A tryptophan sits on a helix of wheat translation initiation factor 4E-1, with hydrophobic side chains beside it and several acidic ones farther out. That patch was the target site for a ranked series of variants of an 89-residue helical minibinder. Every structure and binding outcome here came from computation, and none was measured.

The target sequence: MAEDTETRPASAGAEEREEGEIADDGDGSSAAAAGRITAHPLENAWTFWFDNPQGKSRQVAWGSTIHPIHTFSTVEDFWGLYNNIHNPSKLNVGADFHCFKNKIEPKWEDPICANGGKWTISCGRGKSDTFWLHTLLAMIGEQFDFGDEICGAVVSVRQKQERVAIWTKNAANEAAQISIGKQWKEFLDYKDSIGFIVHEDAKRSDKGPKNRYTV

The starting binder: NKDRKMYTIFYLMAYMSDEELEELLKLISGGNKDFIKEFKKVIEKLRKALKENPSDKEIKKYLKKLKKITEKYGSLGDVNEWFYNIINR

Computed backbone of the complex, before any changes:
């Protein structure tokens, strides 16, 4: 008797449908108040901030130039924001963008950041756009093994160079910081060595705080 | 749920401009033209589905195809390690 097919386990049509099957729990239509048909949630909510030191008007605010722009927690909301702000290459010298987990302020005085530090990469003027985007994607896409250690990322435009930094919570957690630094270099294909500086060491007036770690 | 992070990054990639996506795929694959071509073809179908008729089932179909492409080229050593590890997480 010819078994025309090996389709008895096949389920071949089922394979097509199972491949596309959605999790039917609660709803694929979890479109938040944004009204989109399908919103894909991020693992965390993030707040995007802009800091322009040249905007330090004495009439506006004495000591704070960092302004929150938007908090997002979906893929679609991130791209809606990103596509409507300037790339770092279009910012004035002295400006920063910050993207930090919601509820963490992009200041070392924030209790969650206070015992932390940062990895930093440097690049020439106009060269941080791709590093910034790839850092944001890896961070909000949760591609770091020790993502719980991450507070956020900063891009800084300065006269001679641009920098991207990842801020972390616990500078003393060497395993987590080394993992983050190594993975970050892989995500960016960044060839030069990078250093991790503890926030508290950077606040002291000793010139050139030393890297706690290097990868 | 273990696929959630993988699907999130593929979702993020679907909204990149063509130029941004090309740059990322070149970095990921060392410029492997076959990978870039196959991956972009599925991304275009995903983009179209998201825009025109975004049923969750159809979207997941394309996300699974991206996983299979990543497995194919990753098993050959043609995709960098961090991106290949997406499918293991």

The binder laid Leu12, Tyr15 and Met16 around that tryptophan, Trp79, while its fifth helix met the target near Gln143 and Phe187. Each design was made from the best one so far, which I'll call the template, and compared with it.

We begin with Asp78Ser/Ile86Val. In the binder, Asp78 lay in a loop with no lasting target contact, and Ile86, in helix 5, rested against target Gln143. The pair left the binder far weaker in the prediction. Val86 still reached Gln143, but the binder shifted. A smaller side chain or an altered loop could have been responsible.

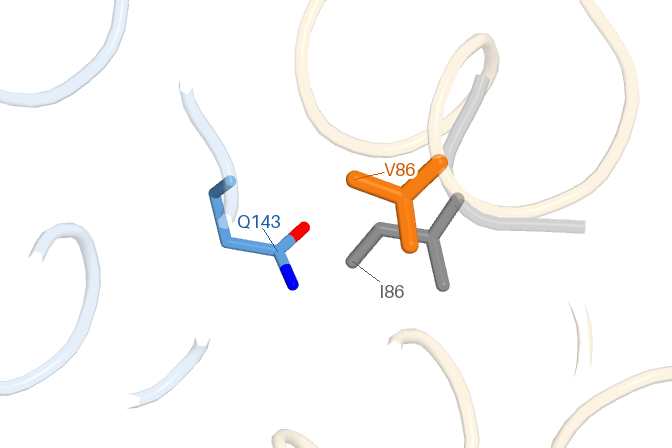
Ile86Val beside target Gln143, with the old side chain gray, the new one orange and the target blue. Only one of the repeated predictions is pictured each time, with dashes for its possible hydrogen bonds; some don't hold up in repeat predictions, and the text doesn't count them.

Lys60Tyr/Lys61Asn/Trp82Met changed two helix 4 lysines, of which only Lys60 grazed the target, and the helix 5 tryptophan that lay against target Gln143, Glu186 and Phe187. This variant was modelled as a severely compromised binder. It could not be placed reliably on the target. I suspect the loss of the broad indole ring, though this design did not isolate it.

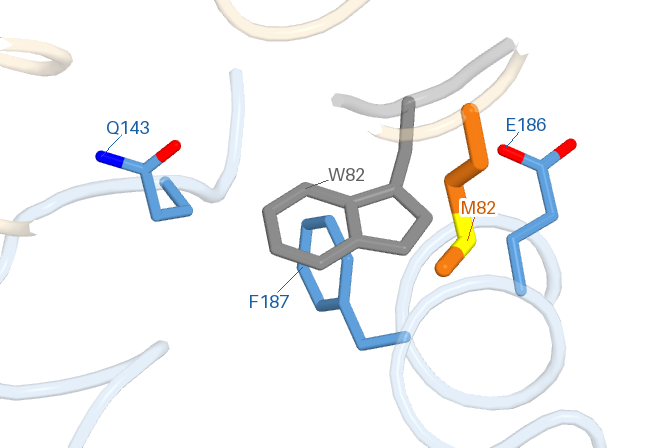
Trp82Met with target Gln143, Glu186 and Phe187.

Ile86Phe, on its own, enlarged the side chain resting on target Gln143. It was worth a look because it impaired predicted binding. Phe86 kept that contact while the binder moved, bringing its Thr8 against target Gly141. Perhaps the rigid ring was hard to accommodate in this template.

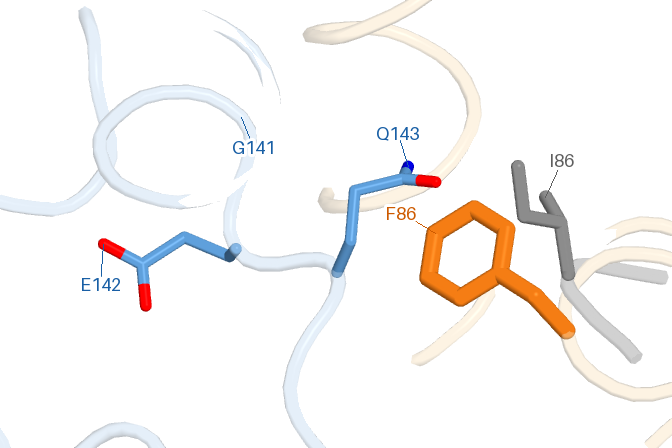
Ile86Phe near target Gly141, Glu142 and Gln143, with the old binder overlaid on the new pose.

Lys64Glu reversed a helix 4 charge that had just brushed target Glu18. Against the template, the prediction was far weaker. Glu64 found no steady partner, and binder Ile9 and Leu27 slipped off target Gln143 and Asp189, respectively. Repulsion from the target's acidic N-terminal stretch was a plausible cause.

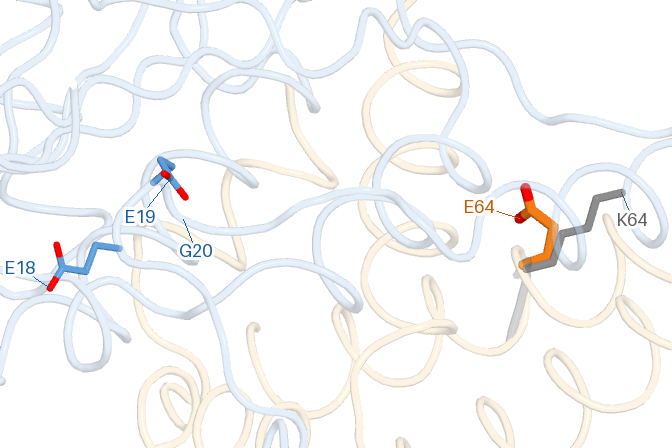
Lys64Glu with target Glu18, Glu19 and Gly20.

Trp82Lys replaced only the ring lying against target Gln143, Glu186 and Phe187. It left a binder predicted to be far weaker, and no trustworthy bound arrangement emerged. A flexible, charged chain apparently could not stand in for the aromatic surface, even with a glutamate nearby, which fitted the earlier methionine result.

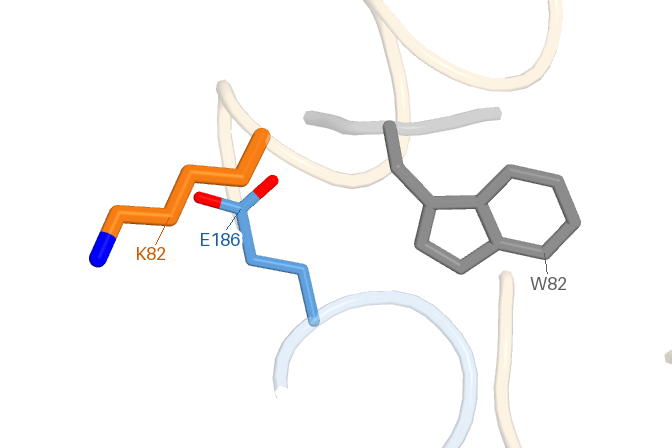
Trp82Lys near target Glu186, with the old binder overlaid on the new pose.

Next came Ser17Lys/Asp56Glu/Ile86Phe. The binder's loop residue Ser17 had no steady partner, Asp56 in helix 4 skimmed target Ile22, and Ile86 met target Gln143. The variant behaved as an improved binder in the calculation and became the template, carrying all three mutations forward. Lys17 now grazed target Asn83, Glu56 leaned on target Ile37, and Phe86 stayed on Gln143. Since Ile86Phe alone had hurt, the gain probably needed one or both of its companions.

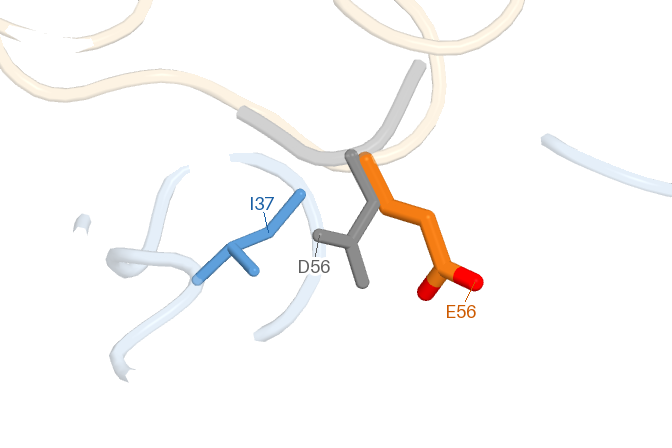
Asp56Glu beside target Ile37, with the old binder overlaid on the new pose.

Lys17Glu/Lys60Leu altered the new lysine near target Asn83 and a helix 4 lysine that now had no regular contact. The pair deserved a look because it weakened modelled binding. Glu17 met target Glu3 and Arg8 and hydrogen-bonded to the backbone of Asp4. The reversed charge may have favored a less useful arrangement with that tail, but Leu60 could also have contributed.

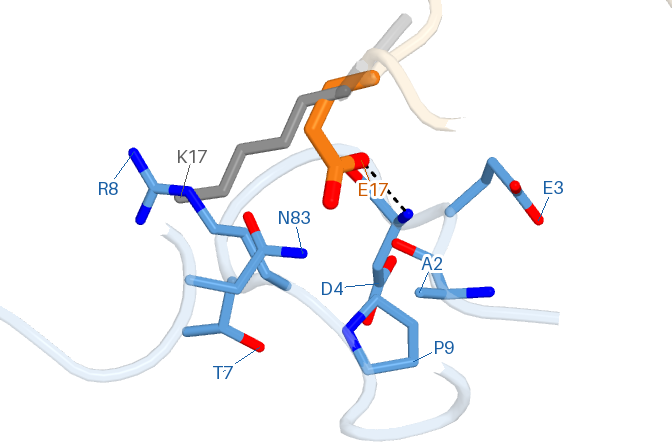
Lys17Glu with target Glu3, Asp4, Arg8 and Asn83.

Ile43His/Asn53Ile changed a helix 3 residue with no stable target contact and a loop residue that lightly touched target Ala34 through Arg36. Compared with the template, it was computed to be far weaker. Neither new side chain engaged the target, yet binder Phe86 came away from target Gln143. The damage may have been indirect, through the binder's own packing or loop shape.

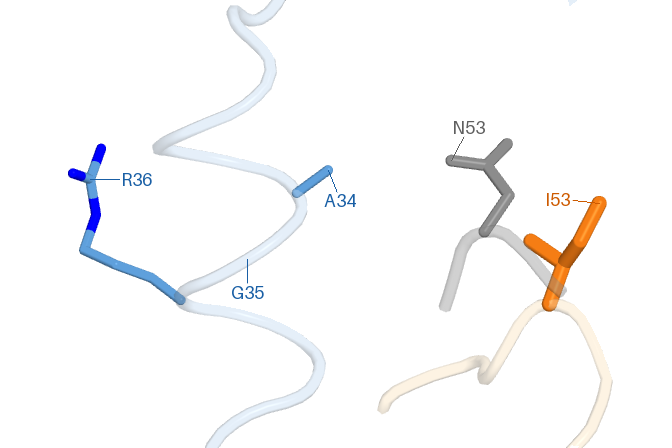
Asn53Ile with target Ala34, Gly35 and Arg36.

In Tyr11Lys/Glu44Thr, the helix 1 tyrosine had rested on target His40 and Val75, while the helix 3 glutamate had no fixed partner. These mutations left the binder about equally good, as predicted. Lys11 reached the same two target residues, suggesting that its hydrocarbon stem could do much of the ring's job.

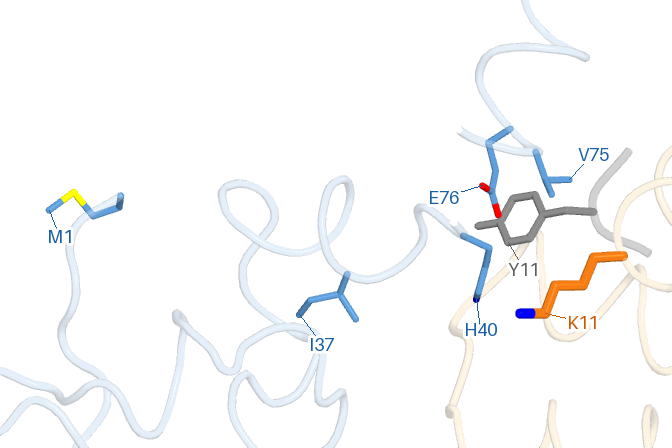
Tyr11Lys among target Ile37, His40, Val75 and Glu76.

Leu12Tyr/Ile43Ser/Lys45Asn combined two noncontacting helix 3 positions with one in helix 1. There, Leu12 had nestled among target Val75, Trp79, Leu137 and Ile140, its backbone hydrogen-bonded to Trp79. The variant behaved as a badly compromised binder in the model, with no dependable placement on the target. Tyrosine was probably too large and polar for that hollow, although losing Ile43 might also have disturbed the fold.

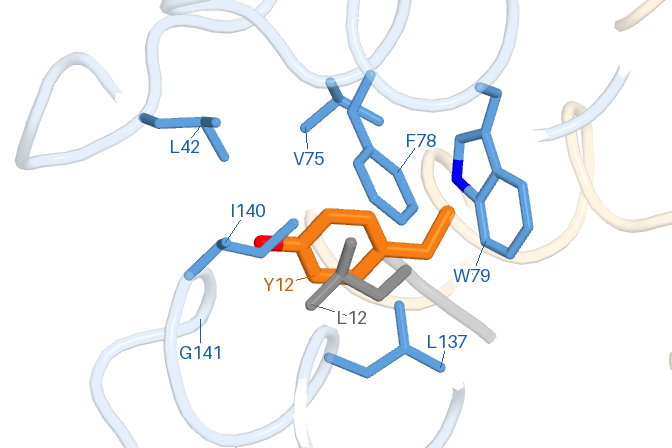
Leu12Tyr among target Val75, Trp79, Leu137 and Ile140.

Leu24Ser shortened a helix 2 side chain that lay against target His134. It was instructive because predicted binding hardly moved. Ser24 only skimmed the histidine, while binder Tyr11 and Pro54 picked up target Ile37. Either the leucine contributed little, or the new contacts made up for it.

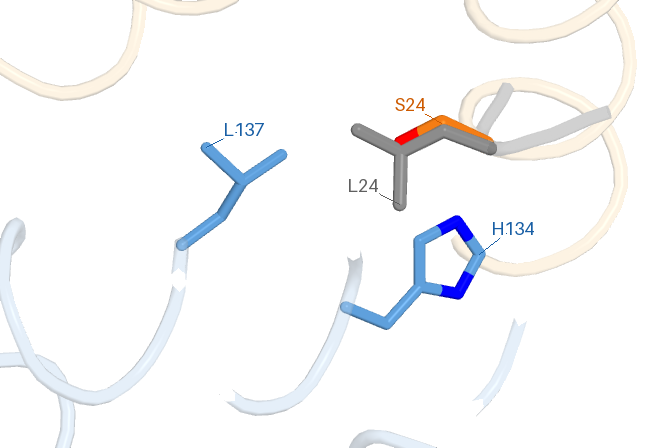
Leu24Ser with target His134 and Leu137.

Leu27Ile/Leu46Phe changed a helix 2 leucine touching target Asp189 and a helix 3 leucine without a target partner. Against the template, the prediction was about equivalent. Ile27 met target Leu188 and Asp189, and Phe46 formed a backbone hydrogen bond with target Asp4. Helix 1 gained some contacts and lost others, so the changes may have balanced.

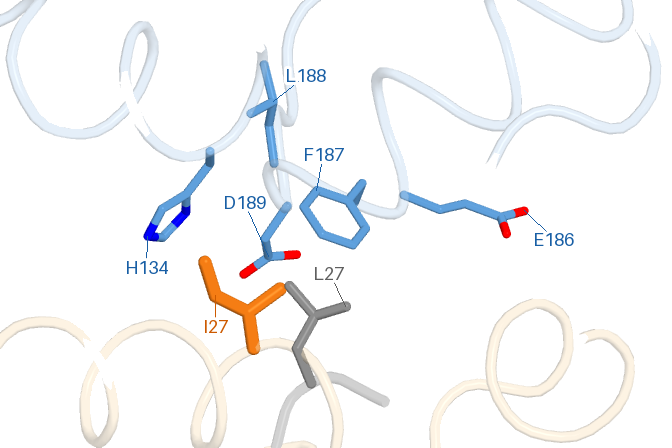
Leu27Ile near target His134, Leu188 and Asp189.

Ile9Tyr placed a ring in helix 1 where isoleucine had met target Gly141 and Gln143. It left a binder expected to be roughly as good. Tyr9 lay against target Leu137 and Gln143, so this position seemed to have room for a larger side chain.

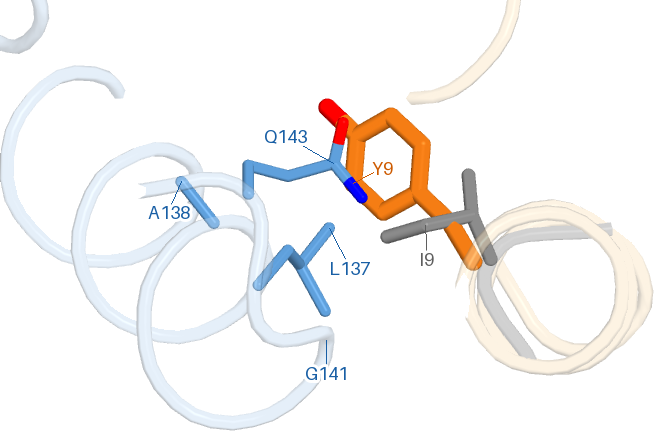
Ile9Tyr with target Leu137, Gly141 and Gln143.

Lys48Ile removed a helix 3 charge that had no persistent target contact. The variant behaved much like the template in the calculation. Ile48 made no steady contact either, which probably explained the tolerance, although the binder's position did shift.

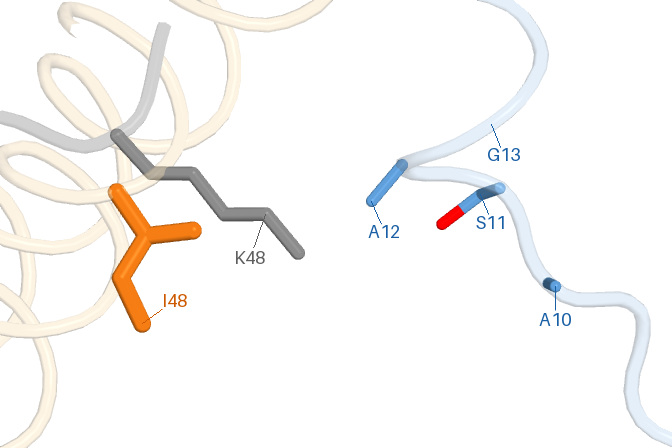
Lys48Ile with target Ala10 through Gly13.

Thr8Tyr/Arg47Ser/Lys60Arg replaced a helix 1 threonine that touched and hydrogen-bonded to target His40, plus two noncontacting residues in helices 3 and 4. It merited attention because it sharply impaired predicted binding. Tyr8 spread across target Leu42, Glu43, Gly141 and Glu142, hydrogen-bonding to Glu43, while binder Leu27 lost target Asp189. The ring may have pushed the binder into a poorer fit despite its new contacts, but it was not tested alone.

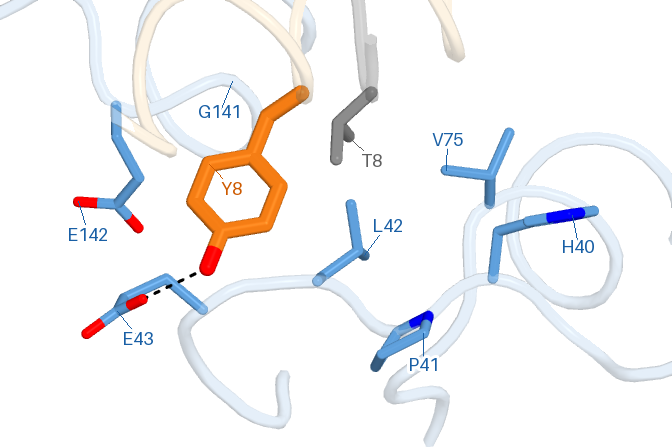
Thr8Tyr among target His40, Leu42, Glu43, Gly141 and Glu142.

Ile9Thr/Arg47Tyr/Phe86His changed the noncontacting Arg47 and two hydrophobic binder residues resting on target Gln143. Set against the template, it was predicted to be far weaker. Thr9 and His86 both hydrogen-bonded to Gln143, and binder Thr8 lost target His40. Polar groups must shed water to pair up, so the new bonds may have been poor compensation for nonpolar packing.

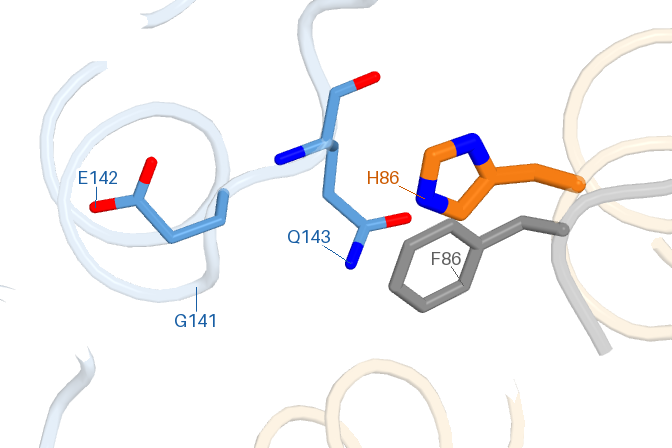
Phe86His with target Gly141, Glu142 and Gln143.

Asn53Gly/Pro54Ala altered the binder loop before helix 4, which had made only glancing contact with target Ala34 through Ile37. The pair left the binder slightly stronger in the model, and both mutations entered the template. Neither new residue held on to the target, so contacts did not explain the gain. A more flexible loop may have let the binder settle differently.

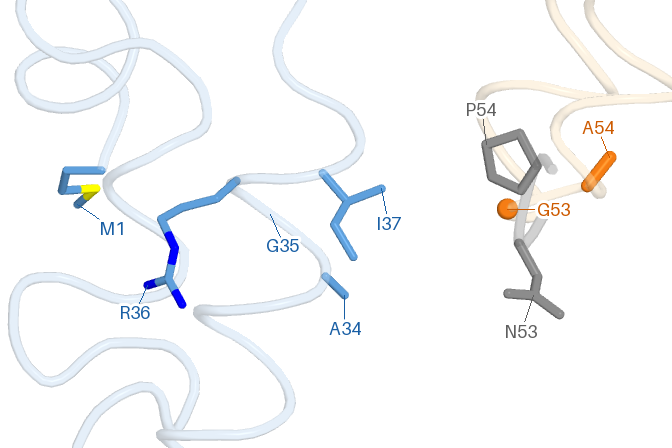
Asn53Gly/Pro54Ala with target Ala34, Gly35, Arg36 and Ile37.

Ile59Leu moved the branch point of a helix 4 side chain that had no steady target contact. The variant was modelled as an improved binder and became the template. Leu59 just reached target His40, and binder Glu56 gained a hydrogen bond to that histidine. Leucine generally suits helices better than isoleucine, and may have helped position Glu56.

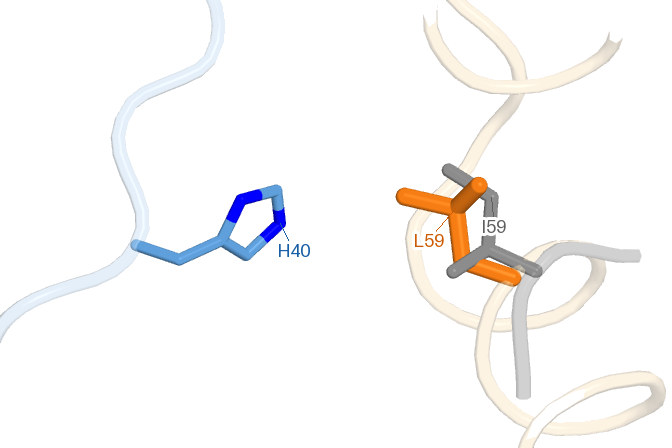
Ile59Leu beside target His40, with the old binder overlaid on the new pose.

That made Ser17Lys/Asn53Gly/Pro54Ala/Asp56Glu/Ile59Leu/Ile86Phe the best design of the series, with a confidently modelled interface and predicted binding far better than at the start.

Its sequence: NKDRKMYTIFYLMAYMKDEELEELLKLISGGNKDFIKEFKKVIEKLRKALKEGASEKELKKYLKKLKKITEKYGSLGDVNEWFYNFINR

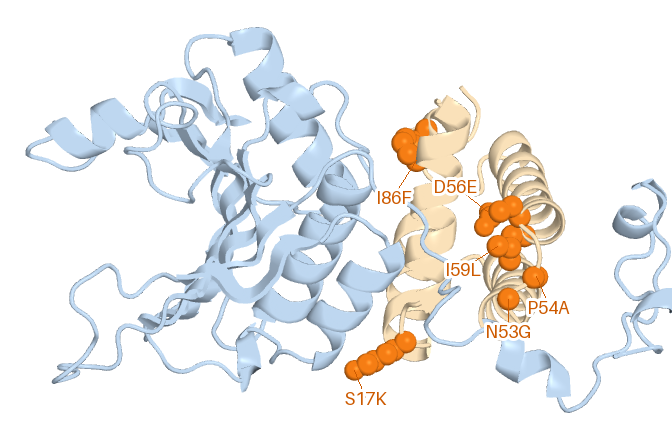
The whole final complex, with the target pale blue, the binder pale orange and side chains that differ from the start as orange spheres.

So what did this target want? The predictions favored a hydrophobic center, with binder Leu12, Tyr15 and Met16 covering the patch formed by target Val75, Trp79, Leu137 and Ile140, and Tyr15 hydrogen-bonding to target Glu76. They also favored tryptophan at binder position 82, against target Glu186 and Phe187. Around target Gln143, largely nonpolar side chains seemed preferable: isoleucine or tyrosine at binder position 9, and isoleucine or phenylalanine at 86, the latter faring well only alongside Lys17 and Glu56. At the edge, the models favored binder Glu56 and Leu59 near target His40, and slightly preferred glycine and alanine in the preceding loop. Binder positions 11, 24, 27 and 48 tolerated the substitutions tried.

The predictions argued against lysine in place of binder Trp82, and against a negative charge at position 64, near the target's acidic tail. Less certainly, because the mutations came in groups, they also argued against tyrosine at binder positions 8 and 12, glutamate at 17, polar replacements for Ile43, and trading nonpolar packing around target Gln143 for hydrogen bonds.